Researcher: The binder covers a helical surface of a chemoreceptor zinc-binding domain-containing protein from Rhodovulum sp. P5, where small and hydrophobic side chains lie among charged ones.

The target is MIELIDVAVAGHMERHLLLQKAIERGRRGPEPENVADPKICRLGKWLYGSEIDEATRRSEAFTVVNRLHNNFHDCAGRIMDLARDFKPEQATALLHGEYKTHSDKLVRALLLWKQELLMAERKKRVA

The starting binder is MSDIEKLIERGYVTREQAESGKMSFREQRELQRRVARETSDETVQAAALSLADIFENWENNPNVSKERARFANRLAKAAAIYFAQQ

Predicted structure:
Amino acid sequence: MIELIDVAVAGHMERHLLLQKAIERGRRGPEPENVADPKICRLGKWLYGSEIDEATRRSEAFTVVNRLHNNFHDCAGRIMDLARDFKPEQATALLHGEYKTHSDKLVRALLLWKQELLMAERKKRVA
Amino acid sequence: MSDIEKLIERGYVTREQAESGKMSFREQRELQRRVARETSDETVQAAALSLADIFENWENNPNVSKERARFANRLAKAAAIYFAQQ
């Protein structure tokens, strides 16, 4: 689980570059629903998958990360809507504005969750 | 100038590393920790530290699959390109 969080945090840079390139491609870029769907990435497949136990699914960390992850993907979809509607300046503004804000919040939530998991792991070893 | 050429010029990667597209897990860890120290962007810093943690865990592990290594190297390249644009 910790490596998945690290991969998710690191993947934000790749996602940003992909959206930047997609804005340049316009109508040839991905369909908005294919970037808006939160279940398509590795983190999303885990969050919506069956491998998560009920204690984790009820946790505040999971709830916050899942909500922020959905908002992040919704914003990515809106960027592609604008890019495919021949509004690349508005898409770029959204990428650097609201999208960046969602990205930063999600990264912070993931790092907090990572610390909770590391602390829990240390308590098990000491106990 | 390409983003990769900027990284070579600034001494983050050698031309040989850039041309081969291969760095050891130790080399990747060291690169990412250097990026984390030198960036002013909190998200770039977080990504670089997360990658450094991955590579540190793998540095002495002979059982890391080629598929996992390629995936992490792809993320590391994206992070470096993003950093170079800053």
């Amino acid at each position: 689980m910790i490596e998945l969080i690290d991969v998710a945090v690191a993947g934000h840079m790749e996602r940003h570059l992909l959206l930047q390139k997609a804005i340049e491609r316009g109508r040839r870029g991905p369909e908005p629903e294919n970037v808006a769907d939160p279940k398509i990435c590795r983190l999303g497949k885990w969050l919506y998958g069956s491998e998560i136990d009920e204690a984790t699914r009820r946790s505040e960390a999971f709830t916050v990360v899942n909500r922020l992850h959905n908002n992040f993907h919704d914003c990515a979809g809106r960027i592609m809507d604008l890019a495919r509607d021949f509004k690349p300046e508005q898409a770029t503004a959204l990428l650097h504005g609201e999208y960046k804000t969602h990205s930063d919040k999600l990264v912070r939530a993931l790092l907090l969750w990572k610390q909770e998991l590391l602390m829990a792991e240390r308590k098990k070893r000491v106990a | 100038m390409s983003d990769i050429e900027k990284l070579i010029e600034r001494g983050y990667v050698t031309r040989e590393q850039a041309e081969s597209g291969k760095m050891s897990f130790r080399e990747q860890r060291e690169l990412q920790r250097r990026v984390a120290r030198e960036t002013s962007d909190e998200t770039v810093q977080a990504a670089a530290l997360s990658l450094a943690d991955i590579f540190e865990n793998w540095e002495n592990n002979p059982n890391v699959s080629k598929e996992r290594a390629r995936f992490a190297n792809r993320l590391a390249k994206a992070a470096a390109i993003y950093f170079a644009q800053q």

Modeller: It meets that surface mainly through its helices 4 and 5. All structures and outcomes here are computed, not measured. Edited positions are always the binder's, and the residues they touch are the target's.

Researcher: Take F71→M/R74→F/L75→H, in helix 5. F71 rests against the target's V7 and R42, R74 forms a salt bridge with E14, and L75 covers V7, A10, G11 and E14. Would this be worth keeping?

Modeller: No, predicted binding declines sharply, and no reliable pose emerges. Losing a salt bridge while putting a polar ring on a largely nonpolar patch may be too much.

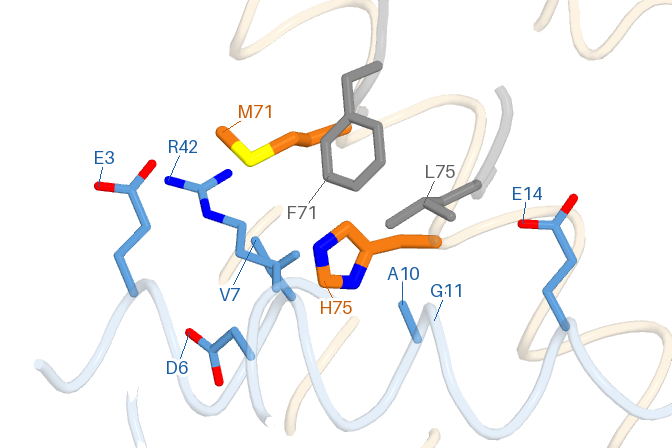
L75→H and F71→M near the target's V7, A10, G11, E14 and R42, with old side chains gray, new ones orange and target residues blue. Each close-up shows one of several predicted models, with close polar atoms joined by dashes; the text goes by what most predictions agree on, which may be fewer bonds.

Researcher: In helix 4, S50 hydrogen-bonds to D6 and touches V9. In helix 5, R68 pairs with E3 and A78 touches E14. Will the target be bound less tightly after S50→N/R68→K/A78→V?

Modeller: Yes, much less tightly, by prediction. N50 bonds to D6 and K114, and V78 adds M13, but K68 hardly reaches E3. The binder's D53 also loses its salt bridge to K114, so the bulkier residues may be shifting the fit.

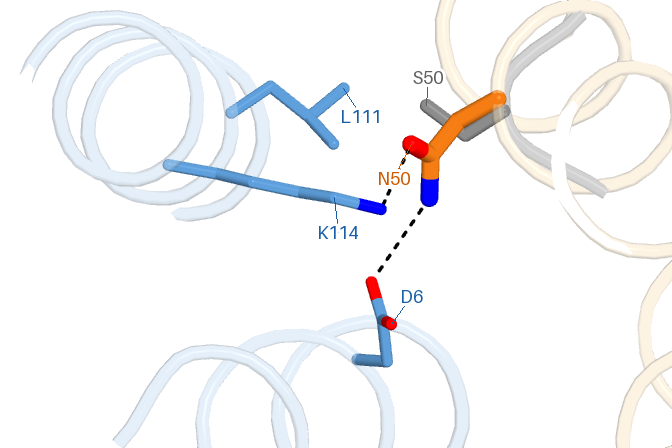
S50→N with the target's D6, L111 and K114, the old binder laid onto the new pose.

Researcher: A46, in helix 4, grazes V9, V107 and L111. D53 pairs with K114 but sits near the like-charged D6, and Y82, in helix 5, lies on M13, H16 and L17. Would A46→V/D53→L/Y82→S bind weaker than the incumbent, or stronger?

Modeller: Far weaker, most likely; the prediction finds no dependable pose. Leucine cannot keep the salt bridge and serine offers little packing surface, though neither can be blamed alone.

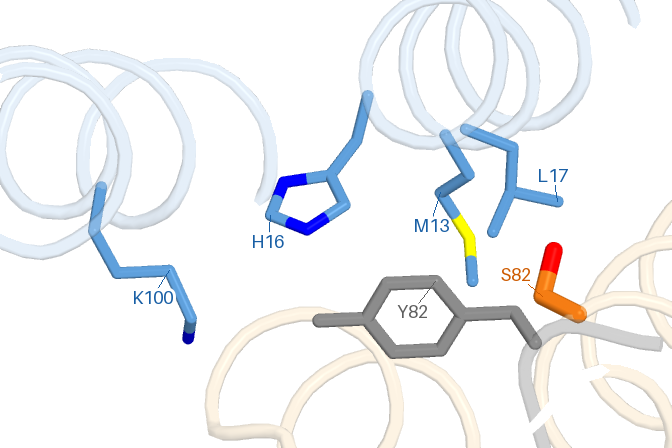
Y82→S with the target's M13, H16, L17 and K100.

Researcher: F71→K/Y82→H replaces the ring on V7 and R42 and the ring on M13, H16 and L17. Is this variant worth pursuing?

Modeller: Yes, it is predicted to bind better and becomes the incumbent. H82 keeps tyrosine's partners and adds a hydrogen bond to the M13 backbone. K71 still touches V7, though near the positive R42. The binder's A47 now meets A10 and M13, so closer seating may explain the gain.

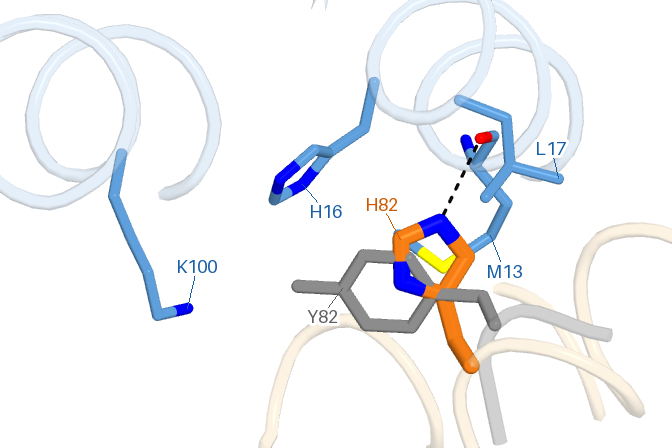
Y82→H with the target's M13, H16, L17 and K100.

Researcher: What consequence does S50→K/R68→H have, given serine's hydrogen bond to D6 and arginine's salt bridge to E3?

Modeller: Predicted binding becomes much weaker, with no settled pose. Lysine may be too long for serine's space, and histidine is a short, mostly neutral substitute for arginine.

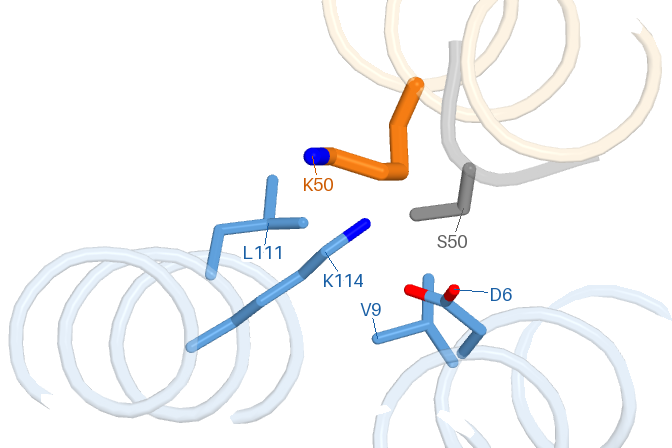
S50→K with the target's D6, V9, L111 and K114.

Researcher: In helix 5, K71 touches V7, L75 covers V7 through E14, and A79 only brushes M13. Does K71→S/L75→I/A79→G favour binding or disfavour it?

Modeller: The prediction strongly disfavours it and yields no trustworthy pose. Isoleucine's branching may fit the patch poorly, while serine and glycine could loosen the helix.

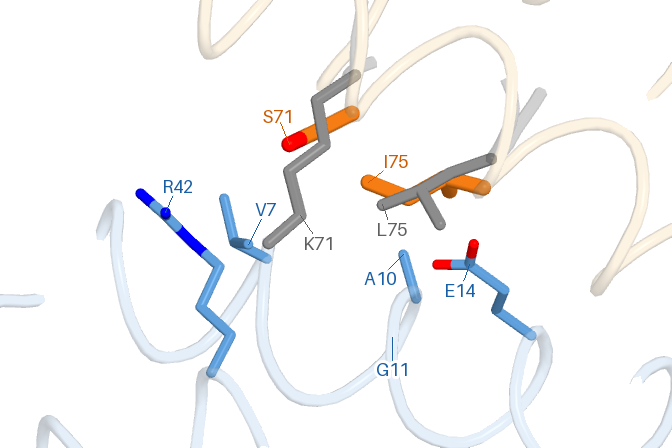
L75→I and K71→S with the target's V7, A10, G11, E14 and R42.

Researcher: In helix 4, E42 pairs with the target's R108, V44 skims M13, and N57 has no lasting contact. Would E42→L/V44→L/N57→R be worth adopting?

Modeller: Yes, predicted binding improves, and all three edits carry forward. L42 has no stable partner, but L44 packs against M13 and R57 forms a salt bridge with D6. Those gains plausibly outweigh the lost R108 pairing and the lost bond between the binder's S50 and D6.

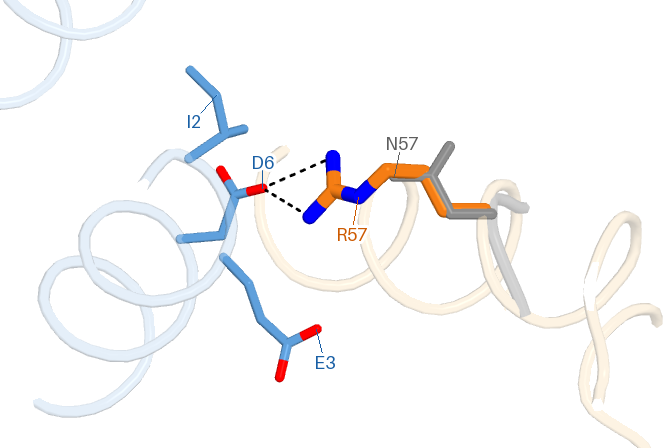
N57→R with the target's I2, E3 and D6.

Researcher: R37, in helix 3, has no regular partner. S50 touches D6 and V9, and L75 touches V7, A10 and E14. Does R37→E/S50→A/L75→E loosen the hold on the target?

Modeller: Yes, greatly, in the prediction. E37 stays free and A50 adds A10, but E75 puts a negative charge beside E14. That repulsion is a likely contributor, and the binder's W58 also loses E3.

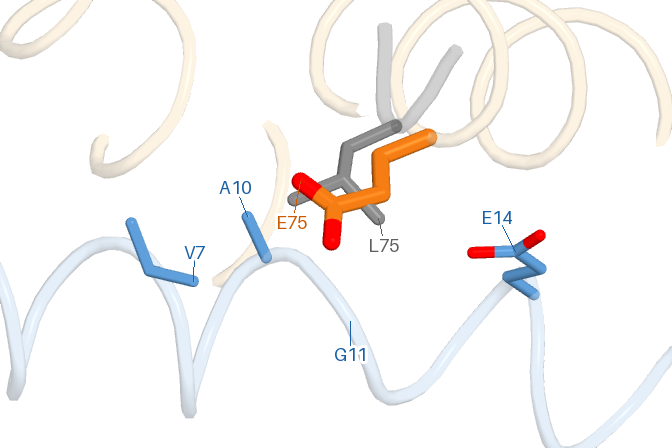
L75→E with the target's V7, A10, G11 and E14.

Researcher: V35, in helix 3, makes no consistent contact, and A46 just reaches V9, V107 and L111. Would V35→I/A46→G be weaker or stronger?

Modeller: Stronger, most likely, so it is the new incumbent. Neither edited residue gains a contact, but the binder's L42 now touches D104 and its T43 touches H12. Removing a methyl may let helix 4 settle closer, although I35 could also matter.

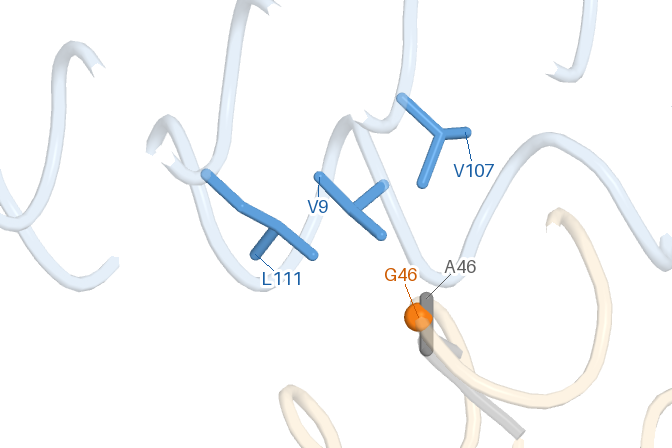
A46→G with the target's V9, V107 and L111.

Researcher: D53 pairs with K114, H82 rests on M13 and H16, and Q85, near the binder's end, grazes Q20. Is D53→S/H82→D/Q85→L worth pursuing?

Modeller: No, it is expected to bind far worse. S53 hydrogen-bonds to K114, D82 bonds to H16, and L85 makes only glancing contact. Giving up a salt bridge and placing a charge against M13 and L17 probably cost more than those bonds return.

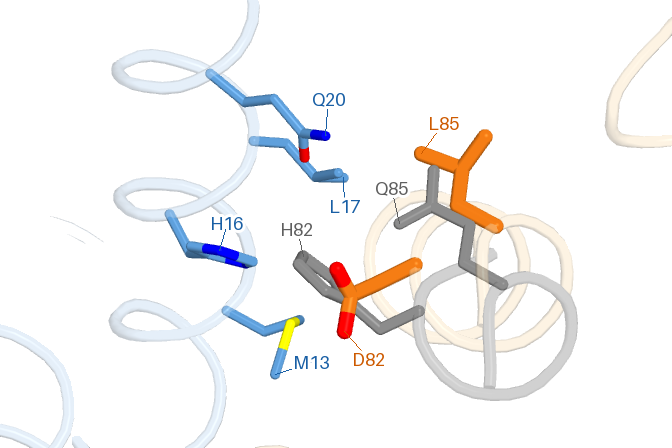
H82→D and Q85→L with the target's M13, H16, L17 and Q20.

Researcher: T43, in helix 4, lies against H12 and M13 and hydrogen-bonds to S103 and D104. G46 sits by V9, V107 and L111, and R57 pairs with D6. What does T43→H/G46→D/R57→E do?

Modeller: Computed binding becomes far weaker, and the pose is uncertain. Histidine may disrupt threonine's bonds, aspartate would face nonpolar residues, and glutamate would repel D6.

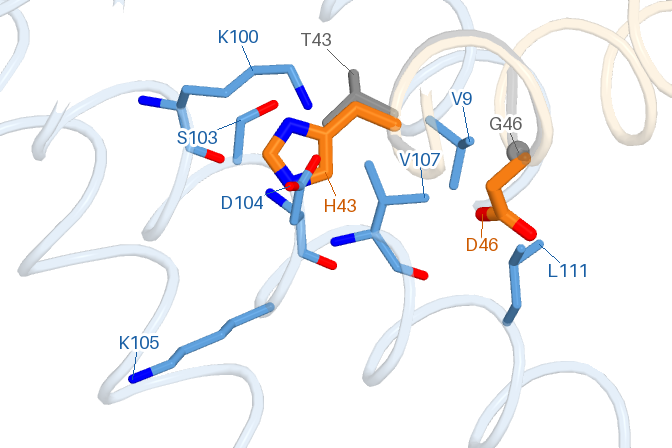
T43→H and G46→D near the target's V9, S103, D104, V107 and L111, the variant laid onto the earlier design's pose.

Researcher: I54, in helix 4, leans on D6, and L75 on A10 and E14. Does I54→Y/L75→R favour binding?

Modeller: It heavily disfavours it, according to the prediction. Y54 bonds to the backbone of E3 and V7, and R75 forms a salt bridge with E14 but leaves A10. New polar bonds seem a poor exchange for compact hydrophobic packing here.

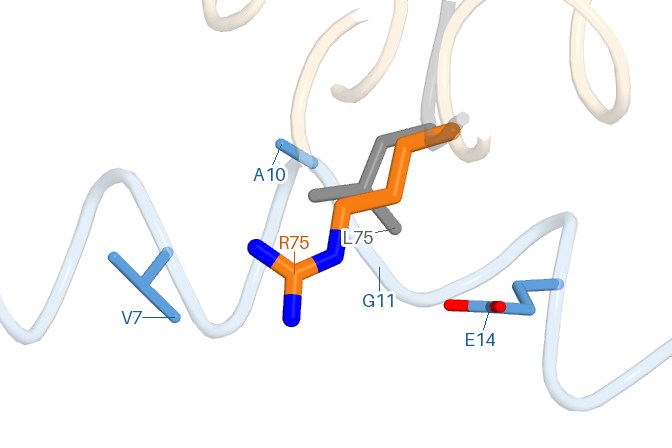
L75→R with the target's V7, A10, G11 and E14.

Researcher: D53 pairs with K114, R57 pairs with D6, and A79 brushes M13. Would D53→N/R57→I/A79→N be worth keeping?

Modeller: No, predicted binding declines. N53 hydrogen-bonds to D6, I57 finds no partner, and N79 only skims A10 and M13. Two like-charge pairings disappear, but so do two salt bridges, which apparently matter more.

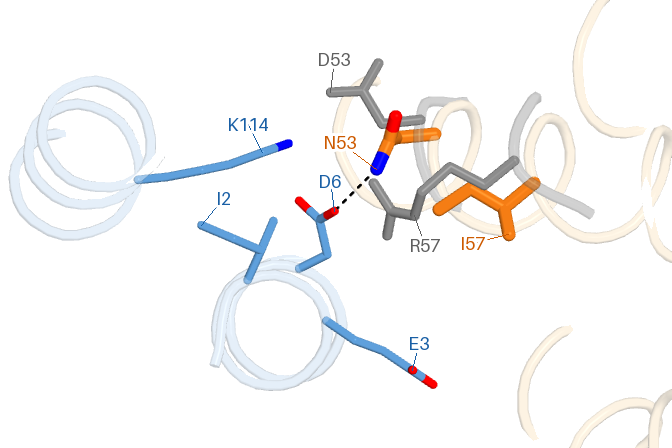
D53→N and R57→I with the target's I2, E3, D6 and K114.

Researcher: L44 touches M13, and H82 touches M13 and H16. Will the target be bound less tightly after L44→I/H82→V?

Modeller: No, about equally tightly in the prediction, so the incumbent stays. I44 keeps M13, and V82 covers M13, H16 and L17. This suggests position 82 needs packing surface more than a ring.

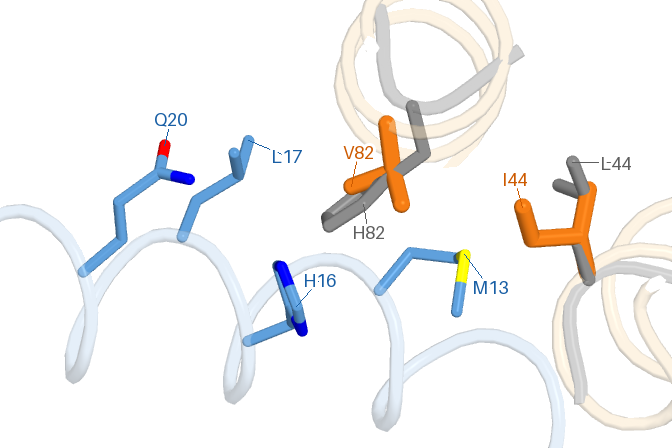
H82→V and L44→I with the target's M13, H16, L17 and Q20.

Researcher: L44→F/D53→N/R57→F alters the M13 contact and the salt bridges to K114 and D6. Weaker or stronger?

Modeller: Much weaker, most likely. F44 spreads over M13, H16 and L17, but N53 scarcely contacts anything and F57 has no firm partner. The binder's T43 also loses H12 and a bond to D104, so the large ring may displace it, compounding the lost salt bridges.

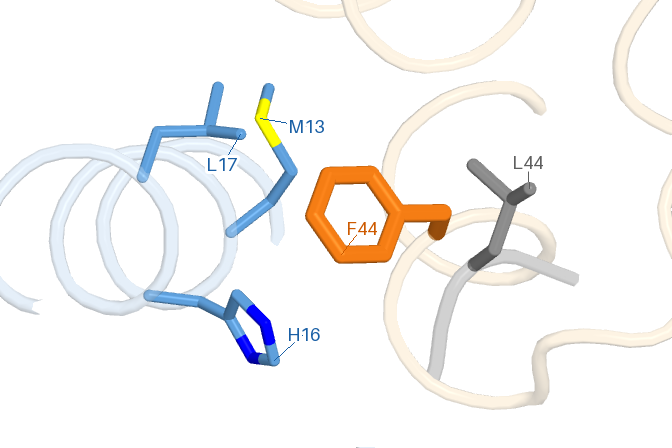
L44→F with the target's M13, H16 and L17.

Researcher: D3, in helix 1, and Q45, in helix 4, have no lasting target contacts, while H82 lies on M13 and H16. Is D3→P/Q45→R/H82→Y worth pursuing?

Modeller: Not for binding, which is predicted to be about unchanged, so the incumbent remains. P3 and R45 stay unengaged, and Y82 covers M13, H16 and L17. Tyrosine's easy return cautions against crediting histidine alone for the earlier gain.

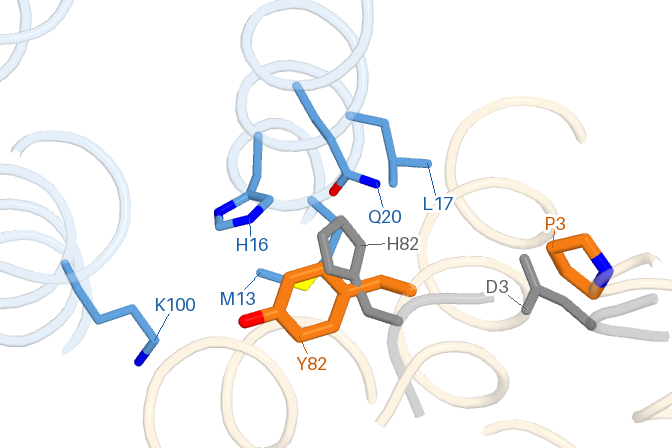
H82→Y and D3→P, with the target's M13, H16, L17, Q20 and K100.

Researcher: A47, in helix 4, touches A10. R74 pairs with E14, and L75 lies on A10 and E14. What follows from A47→R/R74→K/L75→M?

Modeller: Modelled binding becomes much weaker. R47 bonds to the A10 backbone and reaches M13, but K74 loses the salt bridge and M75 trades E14 for G11. The binder's A78 leaves E14 too, suggesting that helix 5 loses its grip there.

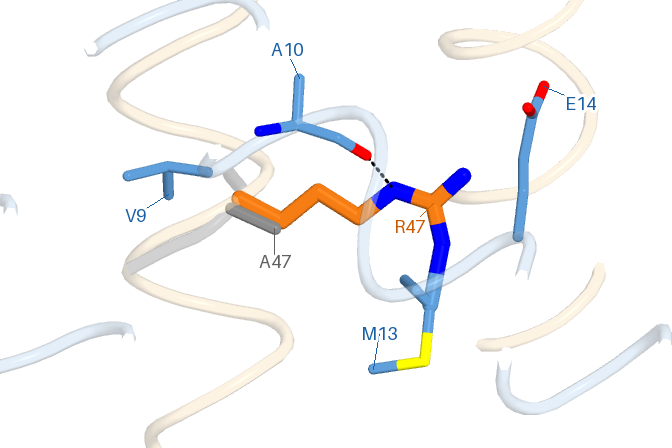
A47→R with the target's V9, A10, M13 and E14.

Researcher: S50 touches V9 and, in this incumbent, again hydrogen-bonds to D6, while R74 pairs with E14. Does S50→E/R74→K favour binding or disfavour it?

Modeller: It is predicted to disfavour it strongly, leaving no convincing pose. Glutamate would bring bulk and like charge to D6, and lysine may again fail to hold E14.

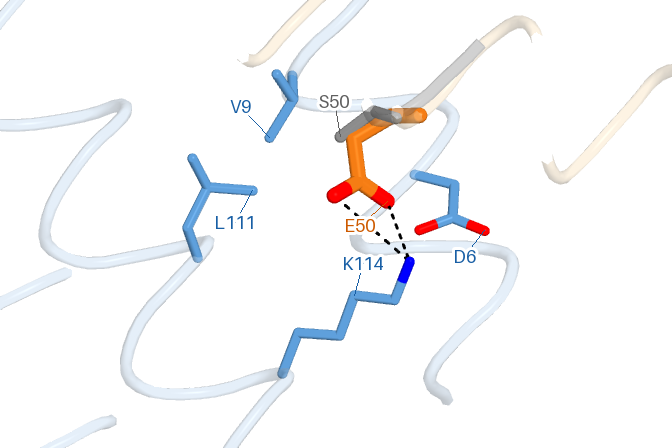
S50→E with the target's D6, V9, L111 and K114.

Researcher: Which design comes out best?

Modeller: The one carrying V35→I/E42→L/V44→L/A46→G/N57→R/F71→K/Y82→H. It has a confidently modelled interface and is predicted to bind far better than the start.

Its sequence is MSDIEKLIERGYVTREQAESGKMSFREQRELQRRIARETSDLTLQGAALSLADIFERWENNPNVSKERARKANRLAKAAAIHFAQQ

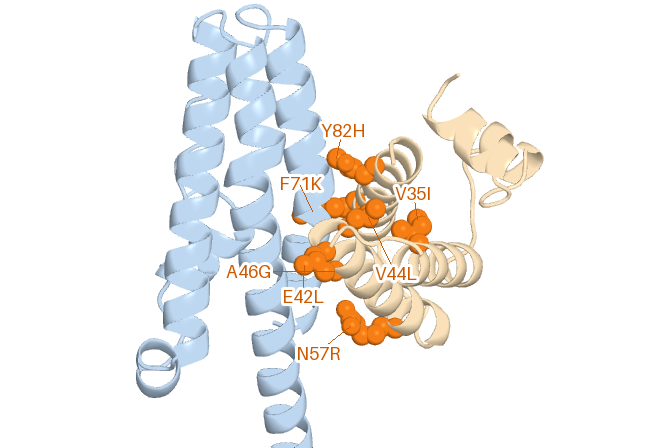
The whole final complex, target pale blue and binder pale orange, with side chains that differ from the start as orange spheres.

Researcher: What does this target want from a binder?

Modeller: Edits came in groups, so individual preferences are inferences. The predictions favour small residues at binder positions 46, 47 and 50, facing the target's V9 and A10, and T43 bonding to S103 and D104. They favour leucine at 75 over A10 and E14, leucine or isoleucine at 44 against M13, and histidine, tyrosine or valine at 82.

Around that packing they favour salt bridges from the binder's D53 to K114, R57 to D6, R68 to E3 and R74 to E14. Avoid bulk at the small positions, new acids facing D6 or E14, lysine in place of R68 or R74, and replacing L75, even with another hydrophobic residue.